The target is the divalent-cation tolerance protein CutA from the Asgard group.

Target sequence: MKEYILAITTCPKDESKDLADALVKSKKCACVNIIPGIKSIYHWRGSIETGEESILLMKTEKELSNELWDILKEHHSYEVPEFVIIPIAGGSEAYLKWISESVRNGPE

Starting minibinder sequence: GEEEEEEIHPNPERHMSPEARKAVRDMKRAHYEFKTSPEVTEELMREAIAALRRVVRDVFGRLSEEERRVLLIVMRRLIRRVRAAYERRQREQQ

This is the structural model for those sequences.
């Protein structure tokens, strides 16, 4: 049984469409959902900072996670972008199969 | 305790201007195209050099010192690949 993951990153709002496009074109994930309008609150050089960002949700197979990370690093403006993986416990069979077909670049 | 300071994410890009971040993305894209090309052509090398020159000409002087430092990291990656490709082509002609 193939294992699927939801991978999460954040990026500046003005970069989300270009980044999502590059990720999908790589075929290392099947799709990217963009959730705009979030605020990130984080430690930075001894202070607490606030930034406006978007969340990108990437759906792919677990075995492609390292390759997806490589594509993300190459296209993200941050040197060490957020890359957090959540296993997909289940979903509709047709949707999960579609993920596999989209990242395989094969006839299936 | 005696540990290093609280861990801080090493993403100075979060604090960079949109112009500086775009320059970083442009350099990363050029680097990726160069890195993943099955054949390094003269045109690919020329395009990479043109991208570097545009950043230097149009953006670099307007950036803060920290923005320049971050951008240089990405630029050096591309420069290193272009130089290696050029040297390989020169050796192959001998």
């Amino acid at each position: 049984m193939k294992e699927y993951i939801l991978a999460i990153t954040t990026c500046p709002k003005d970069e989300s469409k270009d980044l999502a496009d590059a990720l999908v074109k790589s075929k290392k994930c099947a799709c990217v959902n963009i959730i705009p309008g979030i605020k990130s609150i984080y430690h930075w050089r001894g202070s607490i900072e606030t930034g406006e960002e978007s969340i990108l949700l990437m759906k792919t197979e677990k075995e492609l996670s390292n390759e997806l990370w490589d594509i993300l690093k190459e296209h993200h403006s941050y040197e060490v972008p957020e890359f957090v993986i959540i296993p997909i416990a289940g979903g509709s069979e047709a949707y999960l199969k579609w993920i596999s077909e989209s990242v395989r670049n094969g006839p299936e | 305790g005696e540990e290093e300071e609280e861990e801080i994410h090493p993403n100075p890009e979060r604090h960079m201007s949109p112009e500086a971040r775009k320059a970083v993305r442009d350099m990363k894209r050029a680097h990726y195209e160069f890195k993943t090309s099955p054949e390094v052509t003269e045109e690919l090398m020329r395009e990479a050099i043109a991208a570097l020159r545009r950043v230097v000409r149009d953006v670099f002087g307007r950036l803060s010192e920290e923005e320049r430092r971050v951008l240089l990291i990405v630029m050096r990656r591309l420069i290193r690949r272009v130089r290696a490709a050029y040297e390989r082509r020169q050796r192959e002609q001998q």

All structures and binding changes described here were predicted by computation, and none was measured.

Round 1 tried H9W/R14V, both in a binder loop, and the pair underperformed the starting design in silico. Neither design could be placed reliably on the target, so no contacts explained the difference. The starting design remained the current lead.

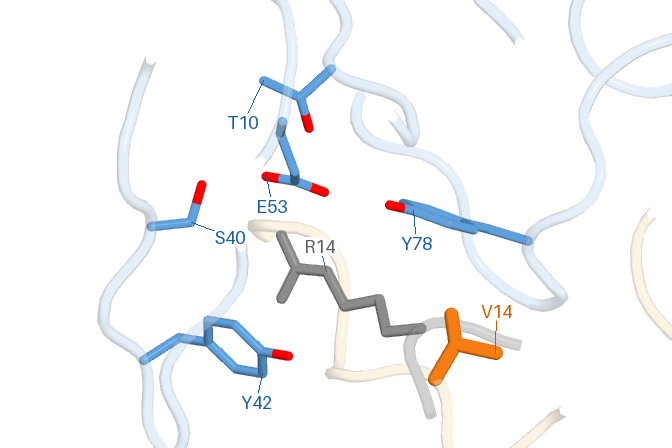
R14V is shown with the old side chain in gray, the new one in orange, and target residues T10, S40, Y42, E53 and Y78 in blue. Throughout, dashed lines are the polar contacts of just the one model drawn; the text goes by what most predictions agree on, which may be fewer bonds.

In round 2, V24I in the binder's helix 1 was predicted to be beneficial. Where the starting design had no dependable binding mode, the variant settled onto the target with I24 against the target's loop residue S77. Isoleucine keeps valine's β-branched shape and adds one carbon, which may have improved the fit to that loop. This variant became the current lead.

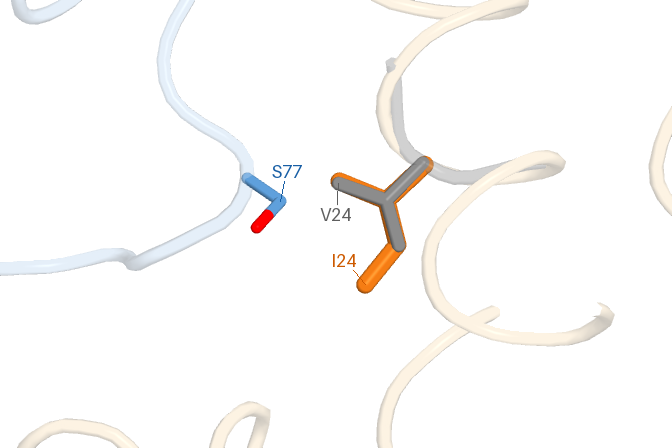
V24I is shown with target residue S77.

The binder loop mutation E13T was predicted to be neutral in round 3. E13 had rested against target S77 and Y78 and hydrogen-bonded to the backbone of target E79, close to that residue's own negative charge. Threonine removed the like-charge pairing and bonded to the backbones of both S77 and E79, but gave up the packing. These effects may have cancelled, and the mutation was not kept.

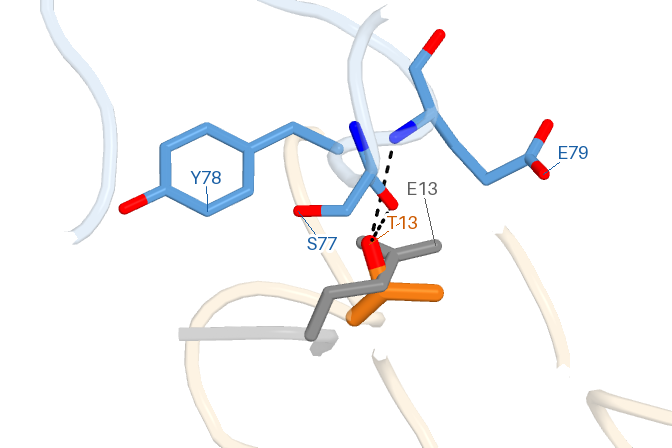
E13T is shown with target residues S77, Y78 and E79.

Round 4 combined P12V/R21I/R77E and came out far behind the current lead in the prediction. The binder's R21, in helix 1, had lain against target P12 and formed salt bridges with target D14 and E15, while R77, in helix 3, had paired with target E79. The binder's own P12, in the loop, had only grazed target W44. The variant had no reliable placement, plausibly because it lost arginines facing an acidic surface, though no single mutation could be blamed.

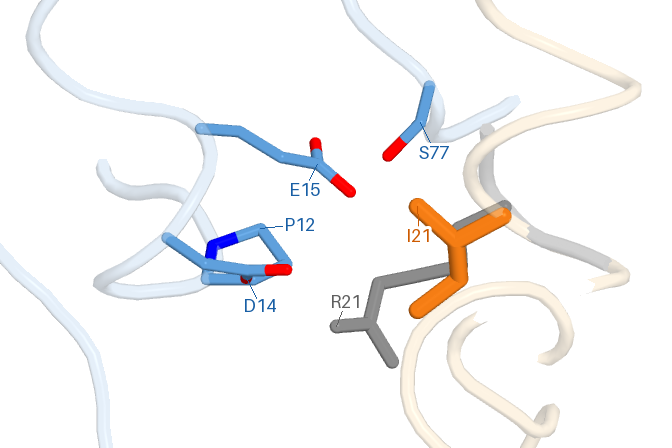
R21I is shown with target P12, D14, E15 and S77, with the variant overlaid on the earlier design's pose.

F34L, in round 5, performed on a par with the current lead in silico. Neither phenylalanine nor leucine at this helix 1 position made lasting contact with the target, which fit the lack of effect. F34 stayed in the binder.

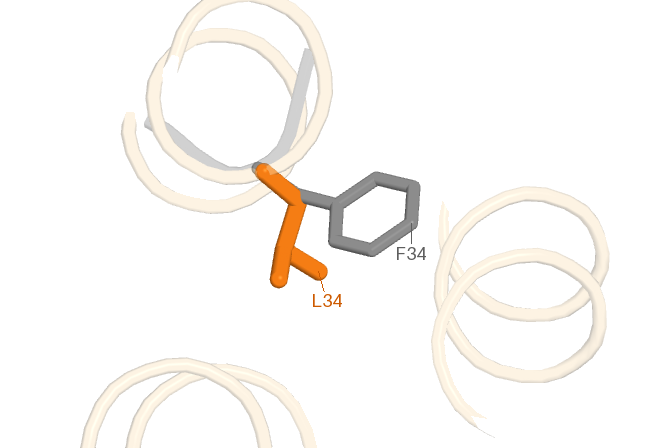
F34L is shown, with no target residue near enough to draw.

Round 6 reversed a charge in helix 1 with R25E, which was computed to be strongly unfavorable. The binder's R25 had packed against target E15 and S77 and made a salt bridge with E15. With glutamate there, the design no longer docked convincingly. A shorter, negative side chain probably replaced attraction to E15 with repulsion, and because the mutation came alone, the loss could be assigned to this position.

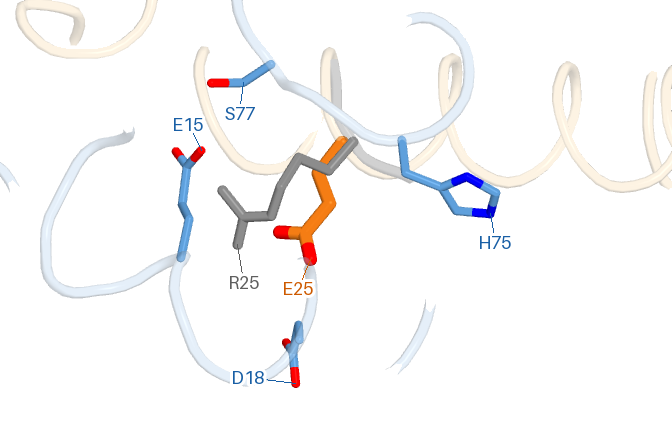
R25E is shown with target E15, D18, H75 and S77, with the variant superimposed on the earlier design's pose.

In round 7, N11R/I24L was predicted to be highly deleterious. The binder's loop residue N11 had sat against target Y78 and V80 and hydrogen-bonded to the V80 backbone, while I24 had met target S77. No trustworthy complex emerged for the variant. Arginine may have been too long for asparagine's close backbone contact, and leucine's different branching may have fit S77 less well, but the two effects were not separated.

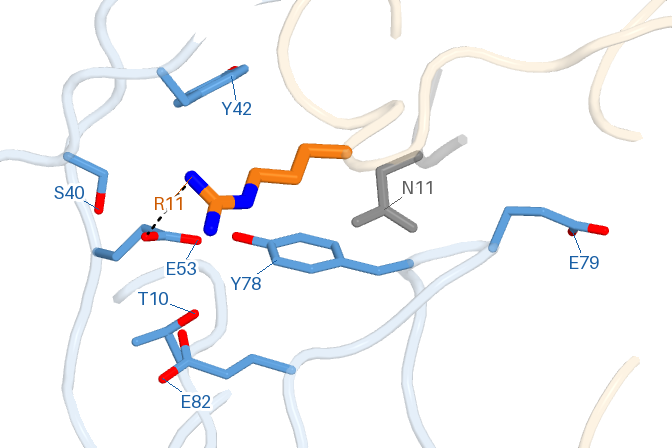
N11R is shown with target residues T10, S40, Y42, E53, Y78, E79 and E82.

N11T/R25H/K28H, in round 8, underperformed by a wide margin in silico. Besides altering N11 and the R25 side chain that paired with target E15, it replaced K28 in the binder's helix 1. That lysine had leaned on target E74 and hydrogen-bonded to the backbones of target K73, H76 and Y78, where a helix gives way to a loop. The variant's position on the target was unresolved. Histidine is shorter than lysine or arginine and mostly uncharged, so it likely served poorly against backbone carbonyls or a carboxylate, although N11T could also have contributed.

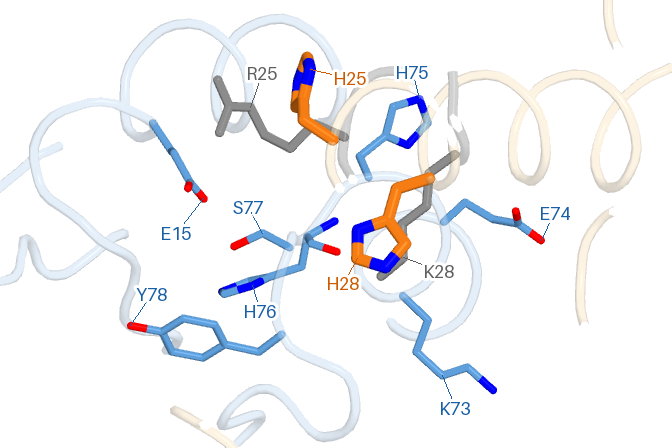
K28H and R25H are shown with target E15 and K73 through Y78, with the variant overlaid on the earlier design's pose.

Round 9 brought R21G/I24L/R77Q, which was computed to be very unfavorable. The mutations removed the binder arginines that had paired with target D14, E15 and E79, reshaped the side chain on target S77, and left no well-defined complex. Glycine may also have destabilized helix 1. As in round 4, R21 and R77 were lost together, so their individual importance stayed uncertain.

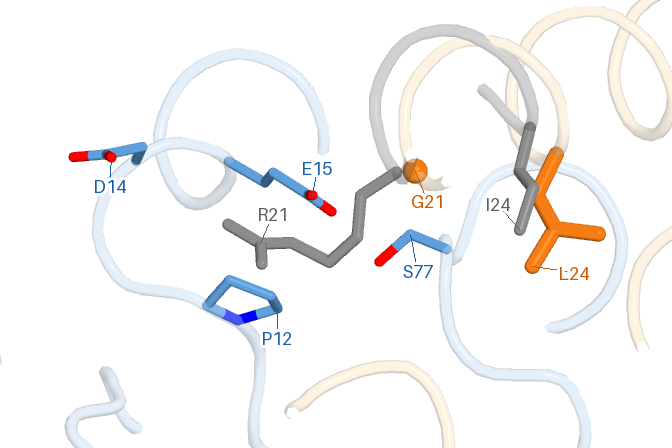
R21G and I24L are shown with target residues P12, D14, E15 and S77.

In round 10, the loop pair P12A/E13T came out far ahead in the prediction. A12 only brushed target W44, as proline had, and T13 again exchanged glutamate's packing and like-charge pairing for hydrogen bonding to the backbones of target S77 and E79. The surrounding contacts shifted too: binder I8 gained packing with target E79, P10 with target V80, and N11 with target W44. Meanwhile binder H9 left target R45, and N11 lost its contact with target Y78 and its bond to the V80 backbone. Since E13T alone had been neutral on the same design, P12A appeared necessary, either by itself or together with threonine. Removing proline's backbone constraint may have let the loop reseat. Both mutations entered the current lead.

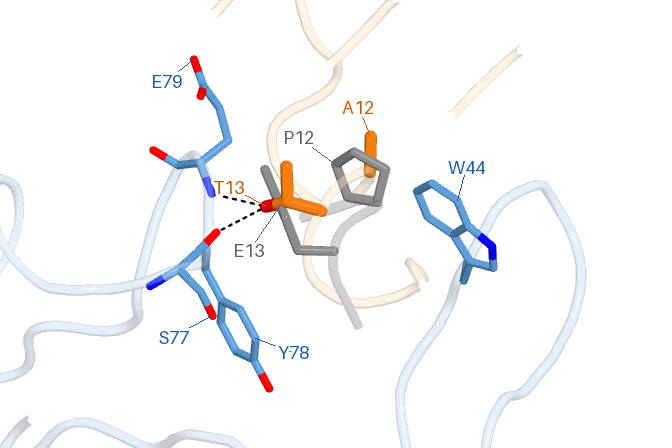
E13T and P12A are shown with target residues W44, S77, Y78 and E79.

Round 11 tested M75K in helix 3, and it was predicted to be neutral. Neither side chain engaged the target consistently, so the added positive charge apparently had no acidic partner there. The mutation was dropped.

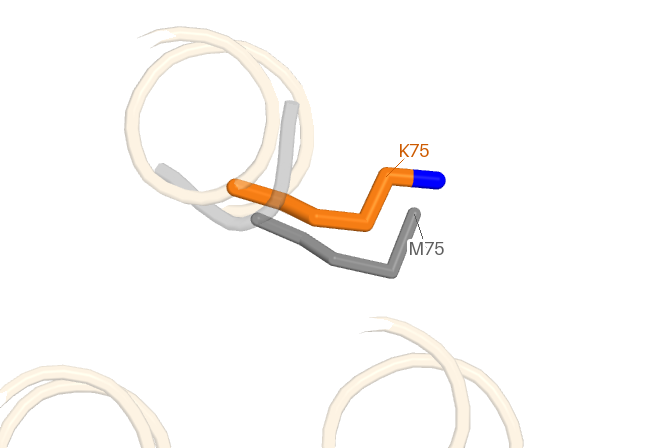
M75K is shown, with no target residue close enough to include.

I24R/K35A, both in helix 1, fell far behind the current lead in the prediction for round 12. Binder I24 had been in only light contact with target S77 in this lead, and K35 had formed a salt bridge with target E74. The variant could not be docked with confidence. A long, charged side chain may have been a poor match beside S77, the salt bridge may have been needed, or both.

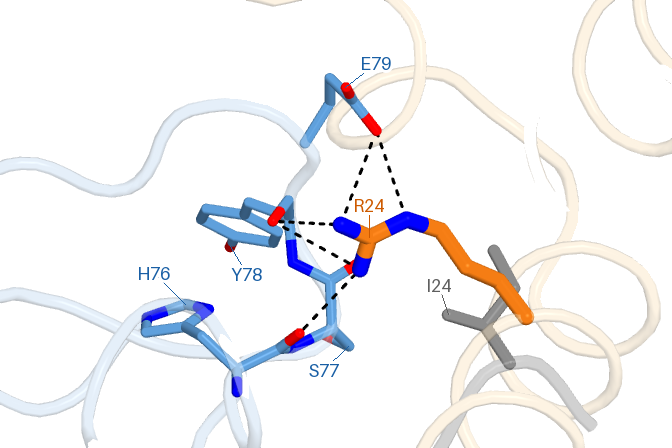
I24R is shown with target residues H76, S77, Y78 and E79.

Round 13 introduced H9E/E19L/V74I, which outperformed the current lead in silico. In the binder's loop, E9 kept histidine's packing against target W44 and added a salt bridge with target R45. Binder positions 19, in helix 1, and 74, in helix 3, had no persistent target contact before or after. The new charge pair was the most visible explanation, but indirect effects of the other mutations could not be excluded. All three were carried forward.

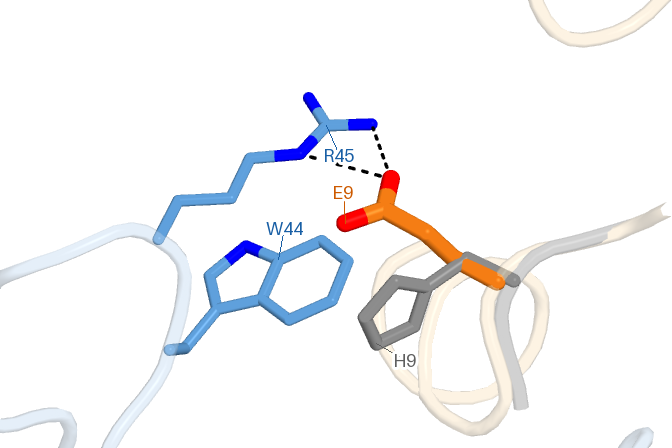
H9E is shown with target residues W44 and R45.

In round 14, P18A in helix 1 came out level in the prediction. Proline had made no regular contact with the target, and alanine merely skimmed target D14, presumably too lightly to matter. The current lead was unchanged.

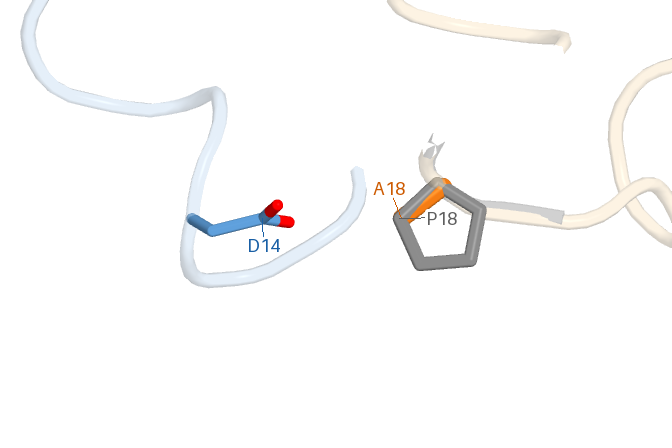
P18A is shown with target residue D14.

Q93A was computed to be neutral in round 15. This position, at the far end of helix 3, held no stable target contact with either side chain, and the mutation was not adopted.

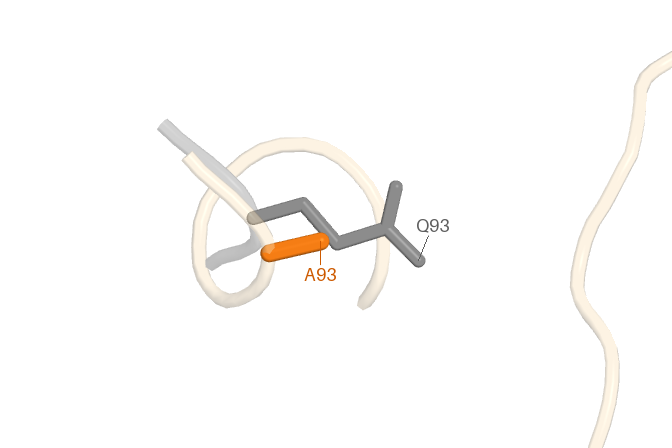
Q93A is shown, with no target residue within drawing range.

Round 16 paired I8M/R25F and was predicted to be strongly deleterious. In the binder's loop, M8 lay against target E79 just as isoleucine had. F25 lost arginine's salt bridge to target E15 and its packing with E15 and S77, and instead met target D18, L19 and H75. Binder K28 also gained contact with H75. The new packing apparently did not compensate for the lost charge pair, a reading consistent with R25E and R25H, although I8M was never tested alone.

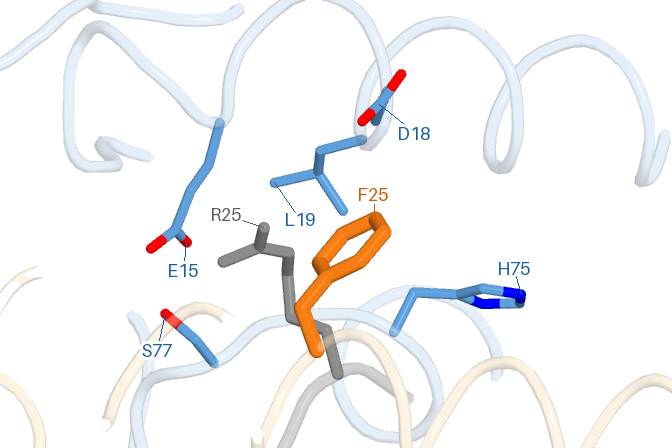
R25F is shown with target residues E15, D18, L19, H75 and S77.

In round 17, E3G roughly matched the current lead in silico. Neither residue at this loop position near the binder's N-terminus had sustained contact with the target, and the glutamate was retained.

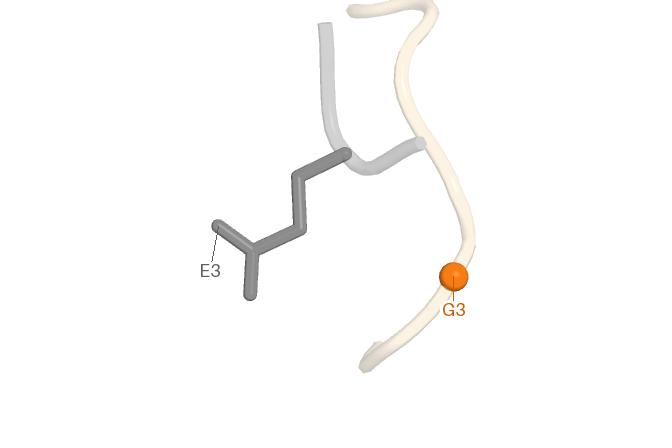
E3G is shown with the old binder overlaid on the new pose and no target residue near enough to draw.

Round 18 made the helix 1 mutations I24V/H31A/F34L, which were computed to be highly unfavorable. V24 still rested on target S77, and binder positions 31 and 34 had no lasting target contact in either design. Farther away, binder P10 lost its backbone-to-backbone hydrogen bond with target V80. The local contacts did not explain so large a drop. Undoing the round 2 mutation was a plausible cause, and F34L had been neutral on an earlier lead, but H31A or a combined effect remained possible. The variant was set aside.

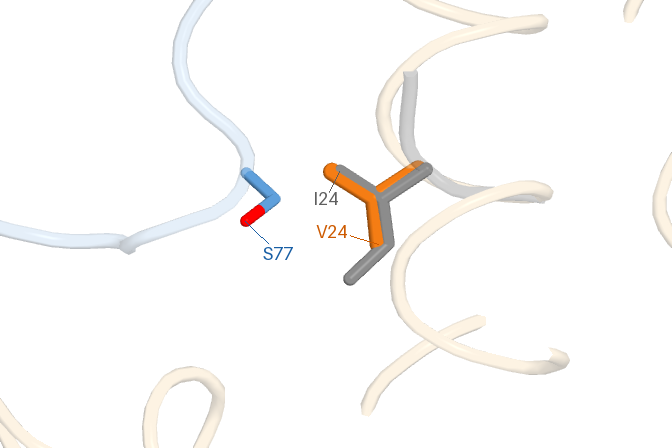
I24V is shown with target residue S77.

The best design overall came from round 13. It carried H9E/P12A/E13T/E19L/V24I/V74I, had a confidently modelled interface, and far outperformed the starting design in silico.

Final sequence: GEEEEEEIEPNATRHMSPLARKAIRDMKRAHYEFKTSPEVTEELMREAIAALRRVVRDVFGRLSEEERRVLLIIMRRLIRRVRAAYERRQREQQ

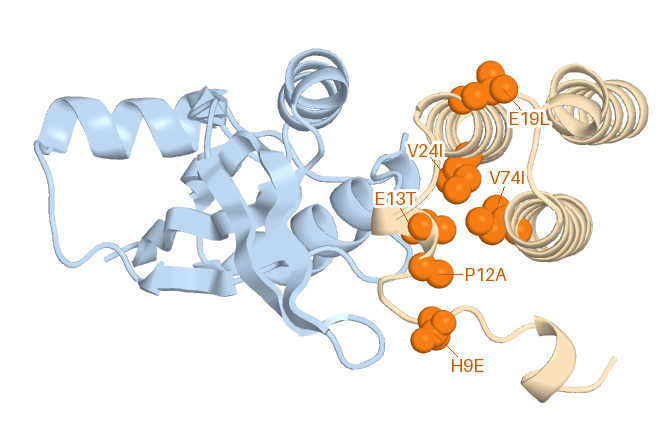
The whole final complex is shown with the target in pale blue, the binder in pale orange, and side chains that differ from the start as orange spheres.

The predictions favored a binder that met the target's S77–V80 loop with both a loop and a helix. In the binder's loop, I8 packed against target E79, P10 paired backbones with target V80, and the small, polar T13 bonded to the backbones of target S77 and E79. Threonine there was part of a gain only when alanine replaced proline at position 12. Binder E9, N11 and H15 gathered around target W44, with H15 also hydrogen-bonding to W44 and target Y42. Binder R14 lay against target Y42 and Y78 and paired with target E53, while the acidic E9 and E66 complemented target R45.

Along the binder's helices, the predictions favored long, positive side chains opposite the target's acids: R21 and R25 at target E15, K35 at target E74, and R77 at target E79. Binder K28 reached the backbones of target K73 and H76, the aromatic Y32 covered target I71, E74 and H75, and isoleucine was the preferred residue at position 24 beside target S77. Single mutations supported I24 and R25, whereas the other assignments rested on combined mutations or modelled contacts alone. The changes to avoid were those found in designs predicted to bind far worse: replacing the helices' interface arginines and lysines with acidic, neutral or hydrophobic residues, exchanging N11 for arginine or threonine, and putting valine, leucine or arginine in place of I24. Single mutations at binder positions 3, 18, 34, 75 and 93, which had little or no target contact, offered no predicted gain.